# Side-chain replacements in a minibinder against YbgF

The target was the Tol-pal system protein YbgF from Hyphomicrobiales.

Target sequence: MGPQVAALPSSGAPKDLFDLGSGQIQRQDYVAAEQTFRQFLTTYPSDRLVPEATYFLGESLFQRRDYKDAAENFLQVSTKYPNAPRAPEALLRLGQSLAALNEREAACATLGEVDRKYPRASSTVRQAVEREQKRAGC

Starting binder sequence: DRRRRDRRELRRIRRAFRRRLRRAIRRARRRRRRRRRRLDDDALKFELVELAFAVRRELTEDAGFDDDAVWAAFRSFLRNDFPRWLRELRRD

Modelled complex:
């Protein structure tokens, strides 16, 4: 039973794969992180970490300037998992992704929704919303 | 000839996009009337963005249109048609 027996995704818990991706995010390895979180979502689509994995996939894509695919993932968090801990950050990132794509009307609509939907979002998130609204000319 | 085929395909995609979006807007308006819900302007604008993304996904995943061409139609919608469709969504 040589080394070919141990396949990490097929033998590991969902948390082990998630933690691998999280470590990749922490060291800014967004190429690897994207691959790891795509694998997580394919392998464990009903796991309780799916909302956070979807967010981190979006973040990996955002940092790689793939704003189209980043927007799709952040939208999934905000619509399918609106009560997830990172849902306010996901909606902010969706607005930022749309702004980076030069979609001003959609970006402004999205940024305005953050304050309406998440009035208790952190001050960091709320300040970022204000800054992005000013930069986009909302 | 290739330019002609590309323009024809984009017109088909734009027609399909508008048809599906109109249907989605009608459903959203019915839901809002049943619940007697008031939406502020930002919420209504964001709902239109959500509906447009859903239509984009239907066209690529269900109808099988080319993703780049659907993305172009989606962006054209956001840039050129958003105020008109927002007025339609706002109608009571």
């Amino acid at each position: 039973m040589g080394p070919q027996v141990a396949a990490l995704p097929s033998s590991g818990a969902p948390k082990d794969l998630f933690d691998l991706g999280s470590g990749q995010i922490q060291r800014q390895d967004y190429v690897a992180a994207e691959q790891t979180f795509r694998q997580f979502l394919t392998t464990y689509p009903s796991d309780r970490l799916v909302p956070e994995a979807t967010y981190f996939l979006g973040e990996s894509l955002f940092q790689r300037r793939d704003y189209k695919d980043a927007a799709e993932n952040f939208l999934q968090v905000s619509t399918k998992y609106p009560n997830a801990p990172r849902a306010p950050e996901a909606l902010l990132r969706l607005g930022q992704s749309l702004a980076a794509l030069n979609e001003r009307e959609a970006a402004c609509a999205t940024l305005g929704e953050v304050d309406r939907k998440y009035p208790r979002a952190s001050s960091t998130v709320r300040q970022a919303v204000e800054r992005e609204q000013k930069r986009a000319g909302c | 000839d290739r330019r002609r085929r590309d323009r024809r395909e984009l017109r088909r995609i734009r027609r399909a996009f508008r048809r599906r979006l109109r249907r989605a807007i009608r459903r959203a308006r019915r839901r809002r009337r049943r619940r007697r819900r008031r939406l502020d302007d930002d919420a209504l604008k964001f709902e239109l963005v959500e509906l447009a993304f859903a239509v984009r996904r239907e066209l690529t995943e269900d109808a099988g249109f080319d993703d780049d061409a659907v993305w172009a139609a989606f962006r054209s919608f956001l840039r050129n048609d958003f105020p008109r469709w927002l007025r339609e969504l706002r109608r009571d």

All structures and binding outcomes below were predicted by computation rather than measured.

## F53H

In the starting design, the first baseline, binder Phe53 on helix 2 lay against target Ala71, Leu75 and Leu98. Set against this baseline, the F53H variant was predicted to be a much weaker binder. Histidine retained only Leu75, suggesting that its smaller, more polar ring covered this hydrophobic patch poorly.

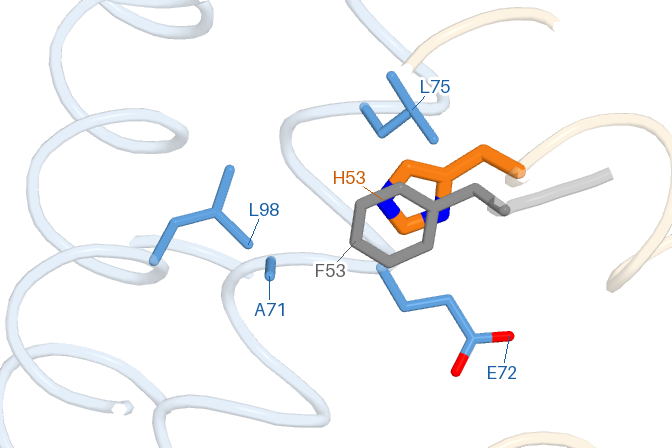
F53H near target Ala71, Glu72, Leu75 and Leu98, with the old side chain gray, the new one orange and target residues blue. Here and below, any dashes link polar atoms that lie close in one sampled model; only those that persist from model to model count as bonds in the text.

## F46K+R57L

On helix 2, binder Phe46 contacted target Leu91, Leu94, Ala109, Thr110 and Glu113, while binder Arg57 formed a salt bridge with target Glu72. In simulations, the F46K+R57L variant bound far less favorably than the baseline. Neither new side chain could be placed reliably. Introducing charge into a largely nonpolar site and removing a salt bridge may both have contributed.

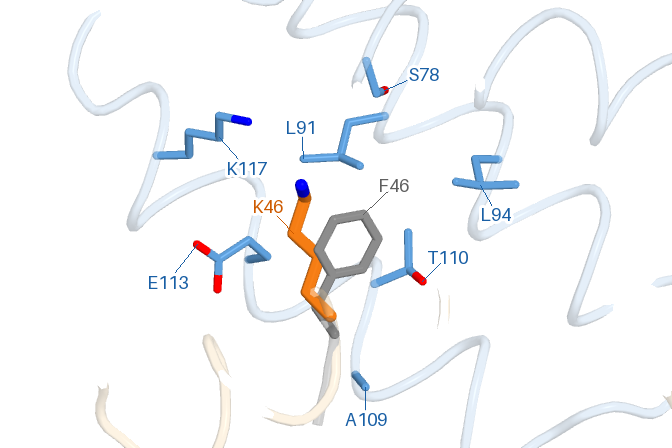
F46K with target Leu91, Leu94, Ala109, Thr110 and Glu113.

## F46M

Binder Phe46, with its contacts around target Leu91 and Leu94, was next replaced alone. With F46M, the binder was expected to bind much less avidly. Methionine reached only target Thr110 and Glu113, and binder Ala43 lost target Arg116. Hydrophobicity alone seemed insufficient, with a flexible chain substituting poorly for a broad ring.

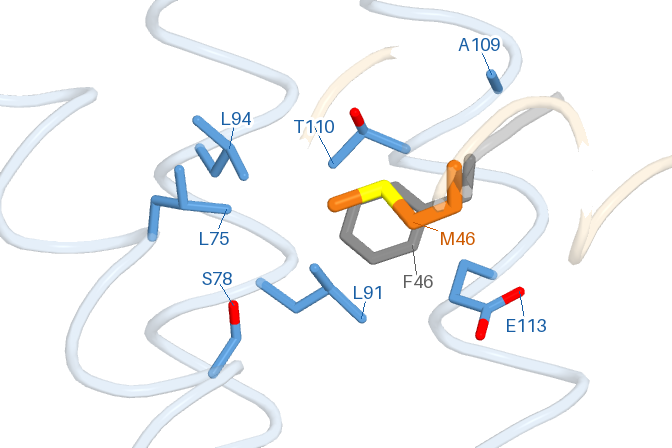
F46M with target Leu91, Leu94, Thr110 and Glu113.

## W71F+R75D

On helix 3, binder Trp71 rested against target Lys68 and Leu101. Binder Arg75 formed a salt bridge with target Glu103 and a hydrogen bond to the Leu101 backbone. Introducing W71F+R75D lowered predicted binding. Phenylalanine kept the tryptophan's partners, whereas aspartate lost both bonds and put negative charge beside Glu103. The charge reversal was the likelier cause, although it was not tested alone.

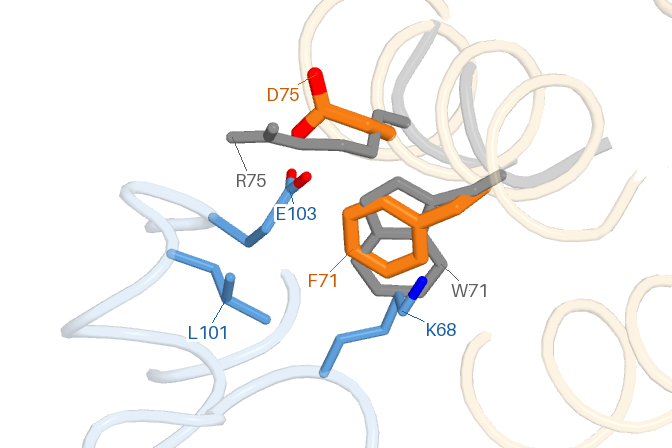
W71F+R75D with target Lys68, Leu101 and Glu103.

## R5V

Binder Arg5, on helix 1, had no persistent contact with the target. In silico, the R5V variant's affinity was on par with the baseline. Valine made no lasting contact either, consistent with a position outside the interface.

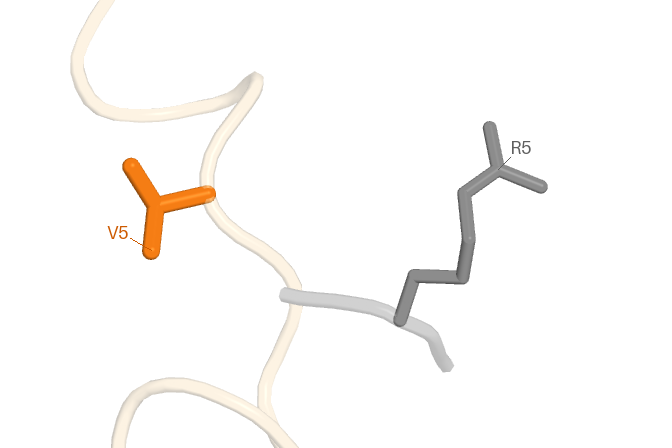
R5V, with the old binder overlaid on the new pose and no target residue close enough to draw.

## R56Y+W71D

Binder Arg56, on helix 2, paired with target Glu72 while lying near the like-charged Lys68, and binder Trp71 covered Lys68 and Leu101. Given R56Y+W71D, the binder was predicted to bind far worse. Tyrosine touched Glu72 and hydrogen-bonded to Lys68, while aspartate formed a salt bridge with Lys68 but lost Leu101. The salt bridges from binder Arg57, Asp67 and Asp68 also disappeared. The new polar contacts apparently could not offset the lost ring and charge pairs.

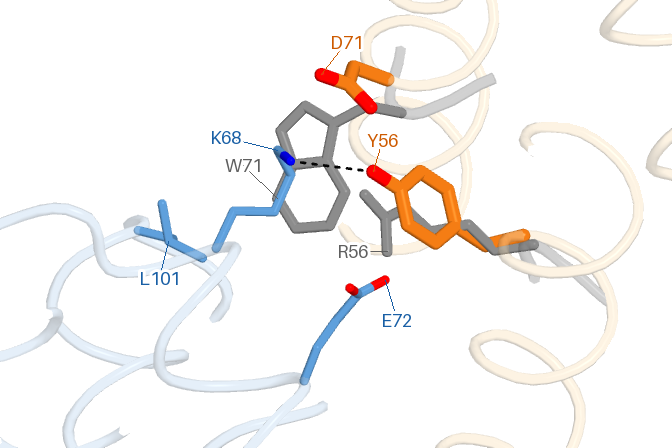
R56Y+W71D with target Lys68, Glu72 and Leu101.

## K45A+P83R

Binder Lys45, on helix 2, only grazed target Glu105 and Ala109, and binder Pro83, on helix 3, had no steady partner. Compared with the baseline, the K45A+P83R variant was a stronger predicted binder, and it became the new baseline. Alanine settled against Ala109, and arginine formed a salt bridge with Glu105 despite the nearby target Arg104. A closer fit, the new charge pair or removal of a proline from a helix could each have helped.

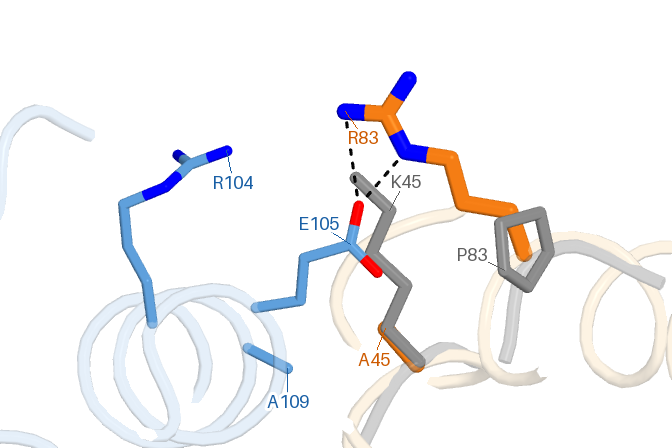
K45A+P83R with target Arg104, Glu105 and Ala109.

## R75H+R83Y

Binder Arg75 and Arg83 formed salt bridges with target Glu103 and Glu105, respectively. The modelled R75H+R83Y variant bound less favorably than the baseline. Histidine hydrogen-bonded to Glu103 and tyrosine lay against Glu105, but both salt bridges were gone, as was the bond to the target Leu101 backbone. This acidic stretch appeared to favor positive partners, though the two effects were not separated.

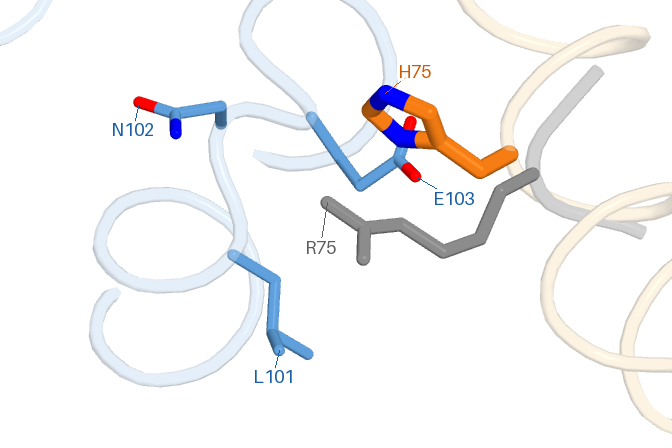
R75H with target Leu101, Asn102 and Glu103.

## D42R+R83W

Binder Asp42, on helix 2, brushed target Ala109 and Glu113, while binder Arg83 paired with target Glu105. With D42R+R83W, the binder was expected to bind about as before, and the baseline was kept. Arginine at 42 reached target Gly112 and Arg116, and tryptophan hydrogen-bonded to Glu105. Either the salt bridge at 83 was dispensable or the new contacts compensated for it.

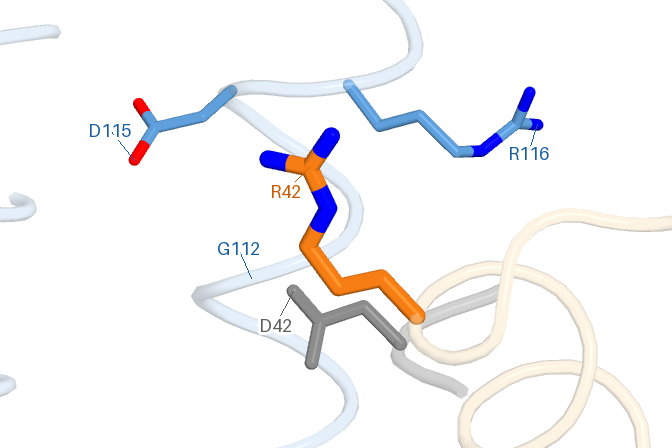
D42R with target Gly112, Asp115 and Arg116.

## E50L

Binder Glu50, on helix 2, lay against target Thr79. Introducing E50L raised predicted binding, and this variant became the baseline. Leucine touched target Leu75 and Thr79 only lightly, and binder Phe46 lost target Leu94, so the contacts did not explain the gain. One possibility was that leucine avoided the cost of stripping water from a carboxylate beside a hydrophobic surface.

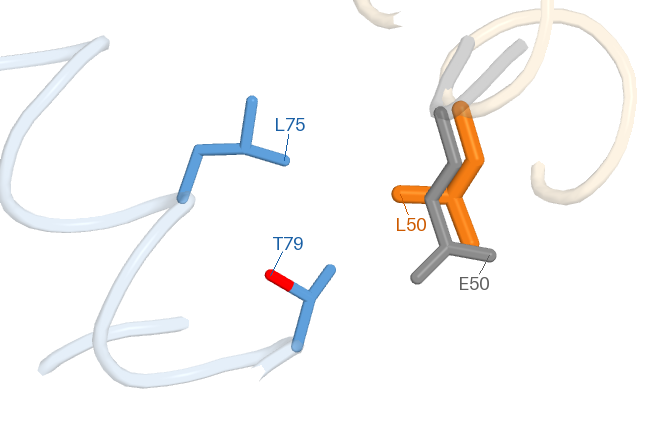
E50L with target Leu75 and Thr79.

## R79Y+F82Y

On helix 3, binder Arg79 formed a salt bridge with target Glu103 and a hydrogen bond to the Leu101 backbone, while binder Phe82 rested on target Glu105. The R79Y+F82Y variant's computed affinity fell far below the baseline. Tyrosine at 82 kept its partner, but tyrosine at 79 merely skimmed target Asn102 and Glu103. Loss of the arginine's bonds was a plausible cause, although the added hydroxyl at 82 could not be excluded.

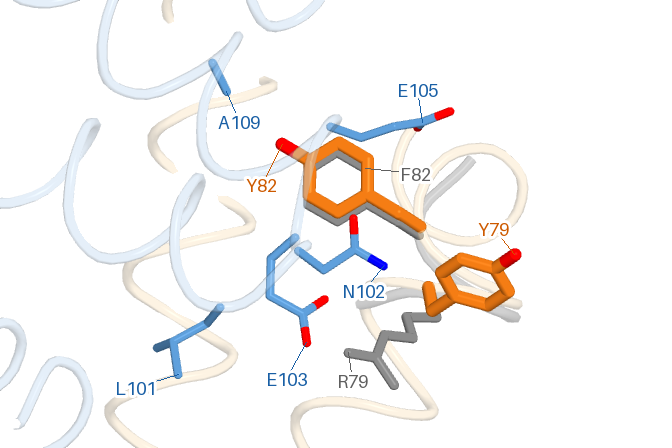
R79Y+F82Y with target Leu101, Asn102, Glu103 and Glu105.

## F46W+D92P

Binder Phe46 now contacted target Leu91, Ala109, Thr110 and Glu113, while Asp92, at the binder's C-terminus, had no stable contact. Given F46W+D92P, the binder was predicted to bind much like the baseline, which was retained. Tryptophan gained target Leu94 and lost Ala109, an apparently even exchange, and proline remained unengaged.

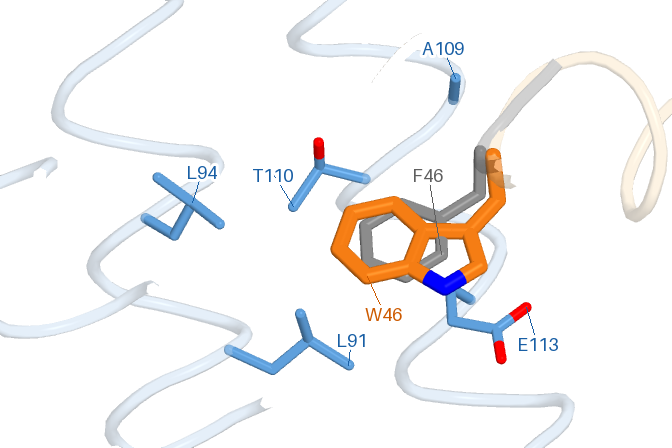
F46W with target Leu91, Leu94, Ala109, Thr110 and Glu113.

## F46W

The same replacement of binder Phe46, in its site between target Leu91 and Thr110, was made alone. Set against the baseline, the F46W variant was a roughly equivalent predicted binder and was not adopted. Tryptophan again traded target Ala109 for Leu94. Together with the methionine result, this suggested a preference for a large aromatic ring.

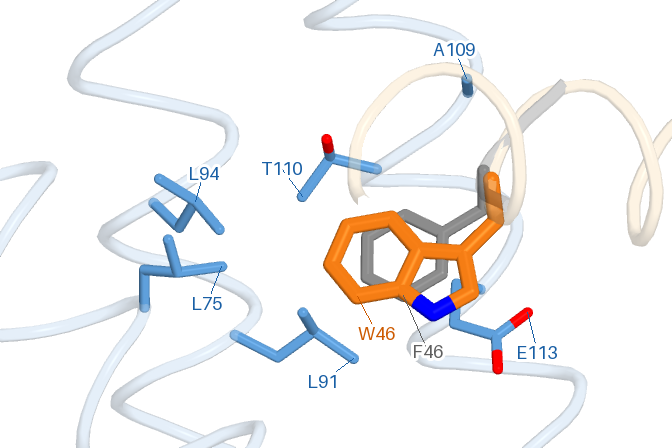
F46W with target Leu75, Leu91, Leu94, Ala109, Thr110 and Glu113.

## R3E

Binder Arg3, on helix 1, made no sustained target contact. In simulations, the R3E variant bound about as favorably as the baseline. Glutamate also found no partner, so the charge reversal was probably too remote to matter.

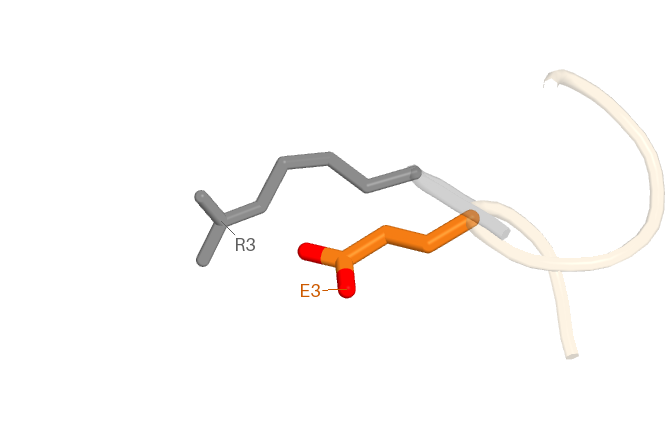
R3E, with no target residue near enough to be shown.

## W71H

Binder Trp71 spanned target Lys68 and Leu101. With W71H, the binder was expected to bind far less avidly. Histidine kept Lys68 but lost Leu101, as aspartate had. Reaching that leucine seemed to require a larger, more hydrophobic ring.

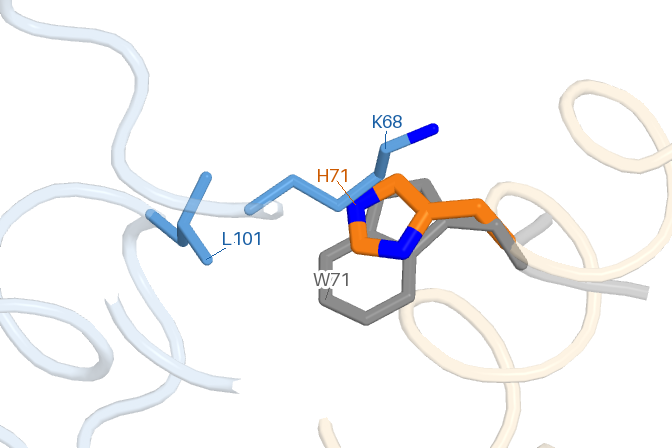
W71H with target Lys68 and Leu101.

## F53Q

In this baseline, binder Phe53 lay against target Leu75, Leu94 and Leu98. Introducing F53Q sharply lowered predicted binding. Glutamine kept only Leu75, and binder Trp71 and Arg75 no longer nestled against target Leu101. As with histidine, a polar side chain appeared ill suited to the leucine cluster, and here the disturbance extended to helix 3.

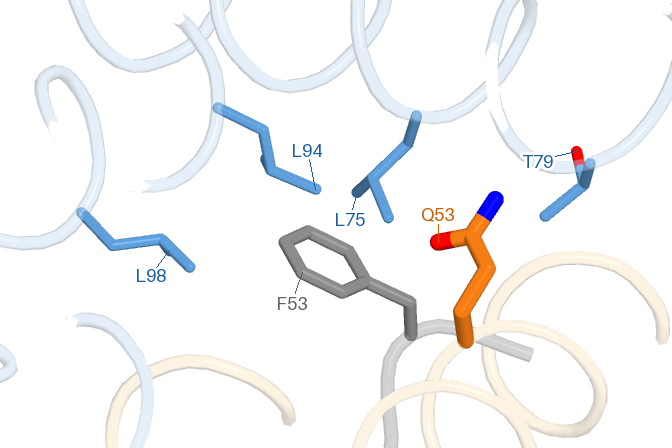
F53Q with target Leu75, Thr79, Leu94 and Leu98.

## A43E

Binder Ala43, on helix 2, touched target Arg116. In silico, the A43E variant's affinity roughly matched the baseline, which stayed in place. Glutamate lay against Arg116 without forming a salt bridge, which may explain why the opposite charge brought no benefit.

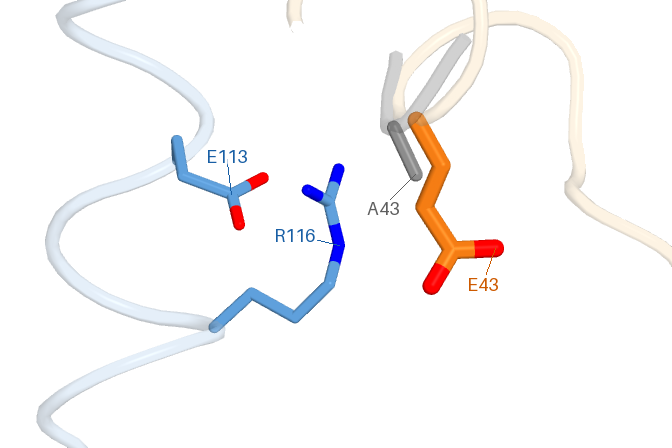
A43E with target Glu113 and Arg116.

## A43E+F46W

Binder Ala43, beside target Arg116, was replaced together with binder Phe46, beside target Leu91 and Ala109. Given A43E+F46W, the binder was predicted to bind about as well as the baseline, and neither replacement was kept. Each side chain made the same contacts as it had alone, with no sign of cooperation.

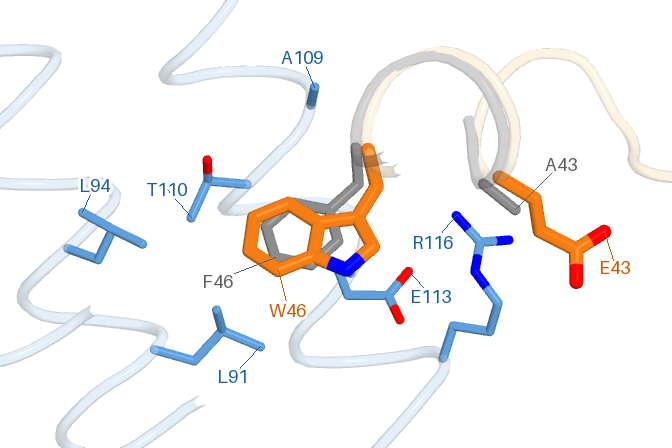
A43E+F46W with target Leu91, Leu94, Ala109, Thr110, Glu113 and Arg116.

## L50Y+L78K

Binder Leu50 lightly touched target Leu75 and Thr79, and binder Leu78, on helix 3, rested against target Glu103 and Ala106. Relative to the baseline, the L50Y+L78K variant was a much weaker predicted binder. Tyrosine made fuller contact with Leu75 and Thr79, but lysine held no steady contact, and binder Arg75 lost its bond to the target Leu101 backbone. Losing the leucine at 78 may have loosened helix 3, although the bulkier tyrosine could also have shifted the interface.

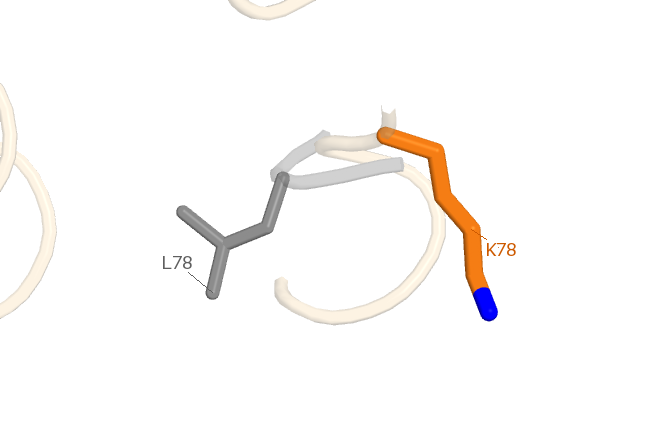
L78K, with the old binder overlaid on the new pose and no target residue within drawing range.

## The resulting design and the target's preferences

The best design carried K45A+E50L+P83R. It was predicted to bind better than the starting design, with a confidently modelled interface.

Final binder sequence: DRRRRDRRELRRIRRAFRRRLRRAIRRARRRRRRRRRRLDDDALAFELVLLAFAVRRELTEDAGFDDDAVWAAFRSFLRNDFRRWLRELRRD

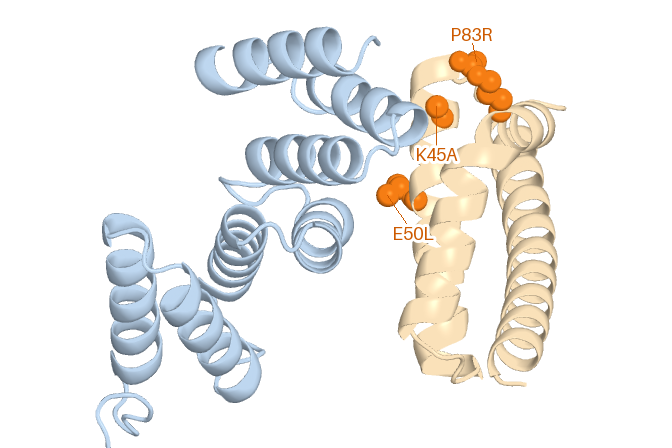
The whole final complex, with the target pale blue, the binder pale orange and side chains that differ from the start as orange spheres.

The predictions favored large hydrophobic rings at three binder positions: phenylalanine or tryptophan at 46 against target Leu91 and Thr110, phenylalanine at 53 against the target's leucine cluster, and tryptophan at 71 against target Lys68 and Leu101. Leucine was preferred to glutamate at binder position 50, and Val49 and Leu78 provided nonpolar contact with target Ala106.

Around this core, the favored design matched the target's charges. Binder Arg56 paired with target Glu72, Asp67 and Asp68 with target Lys68, Arg75 and Arg79 with target Glu103, and Arg83 with target Glu105. Evidence for these pairs, and for the small alanine at 45, came from combined replacements or modelled contacts alone. Binder positions 3, 5, 43 and 92 tolerated the changes tried.

The predictions argued most clearly against methionine at binder position 46 and smaller, polar side chains at 53 and 71. Less directly, they disfavored lysine at 46 or 78 and removal of the arginines facing target Glu103.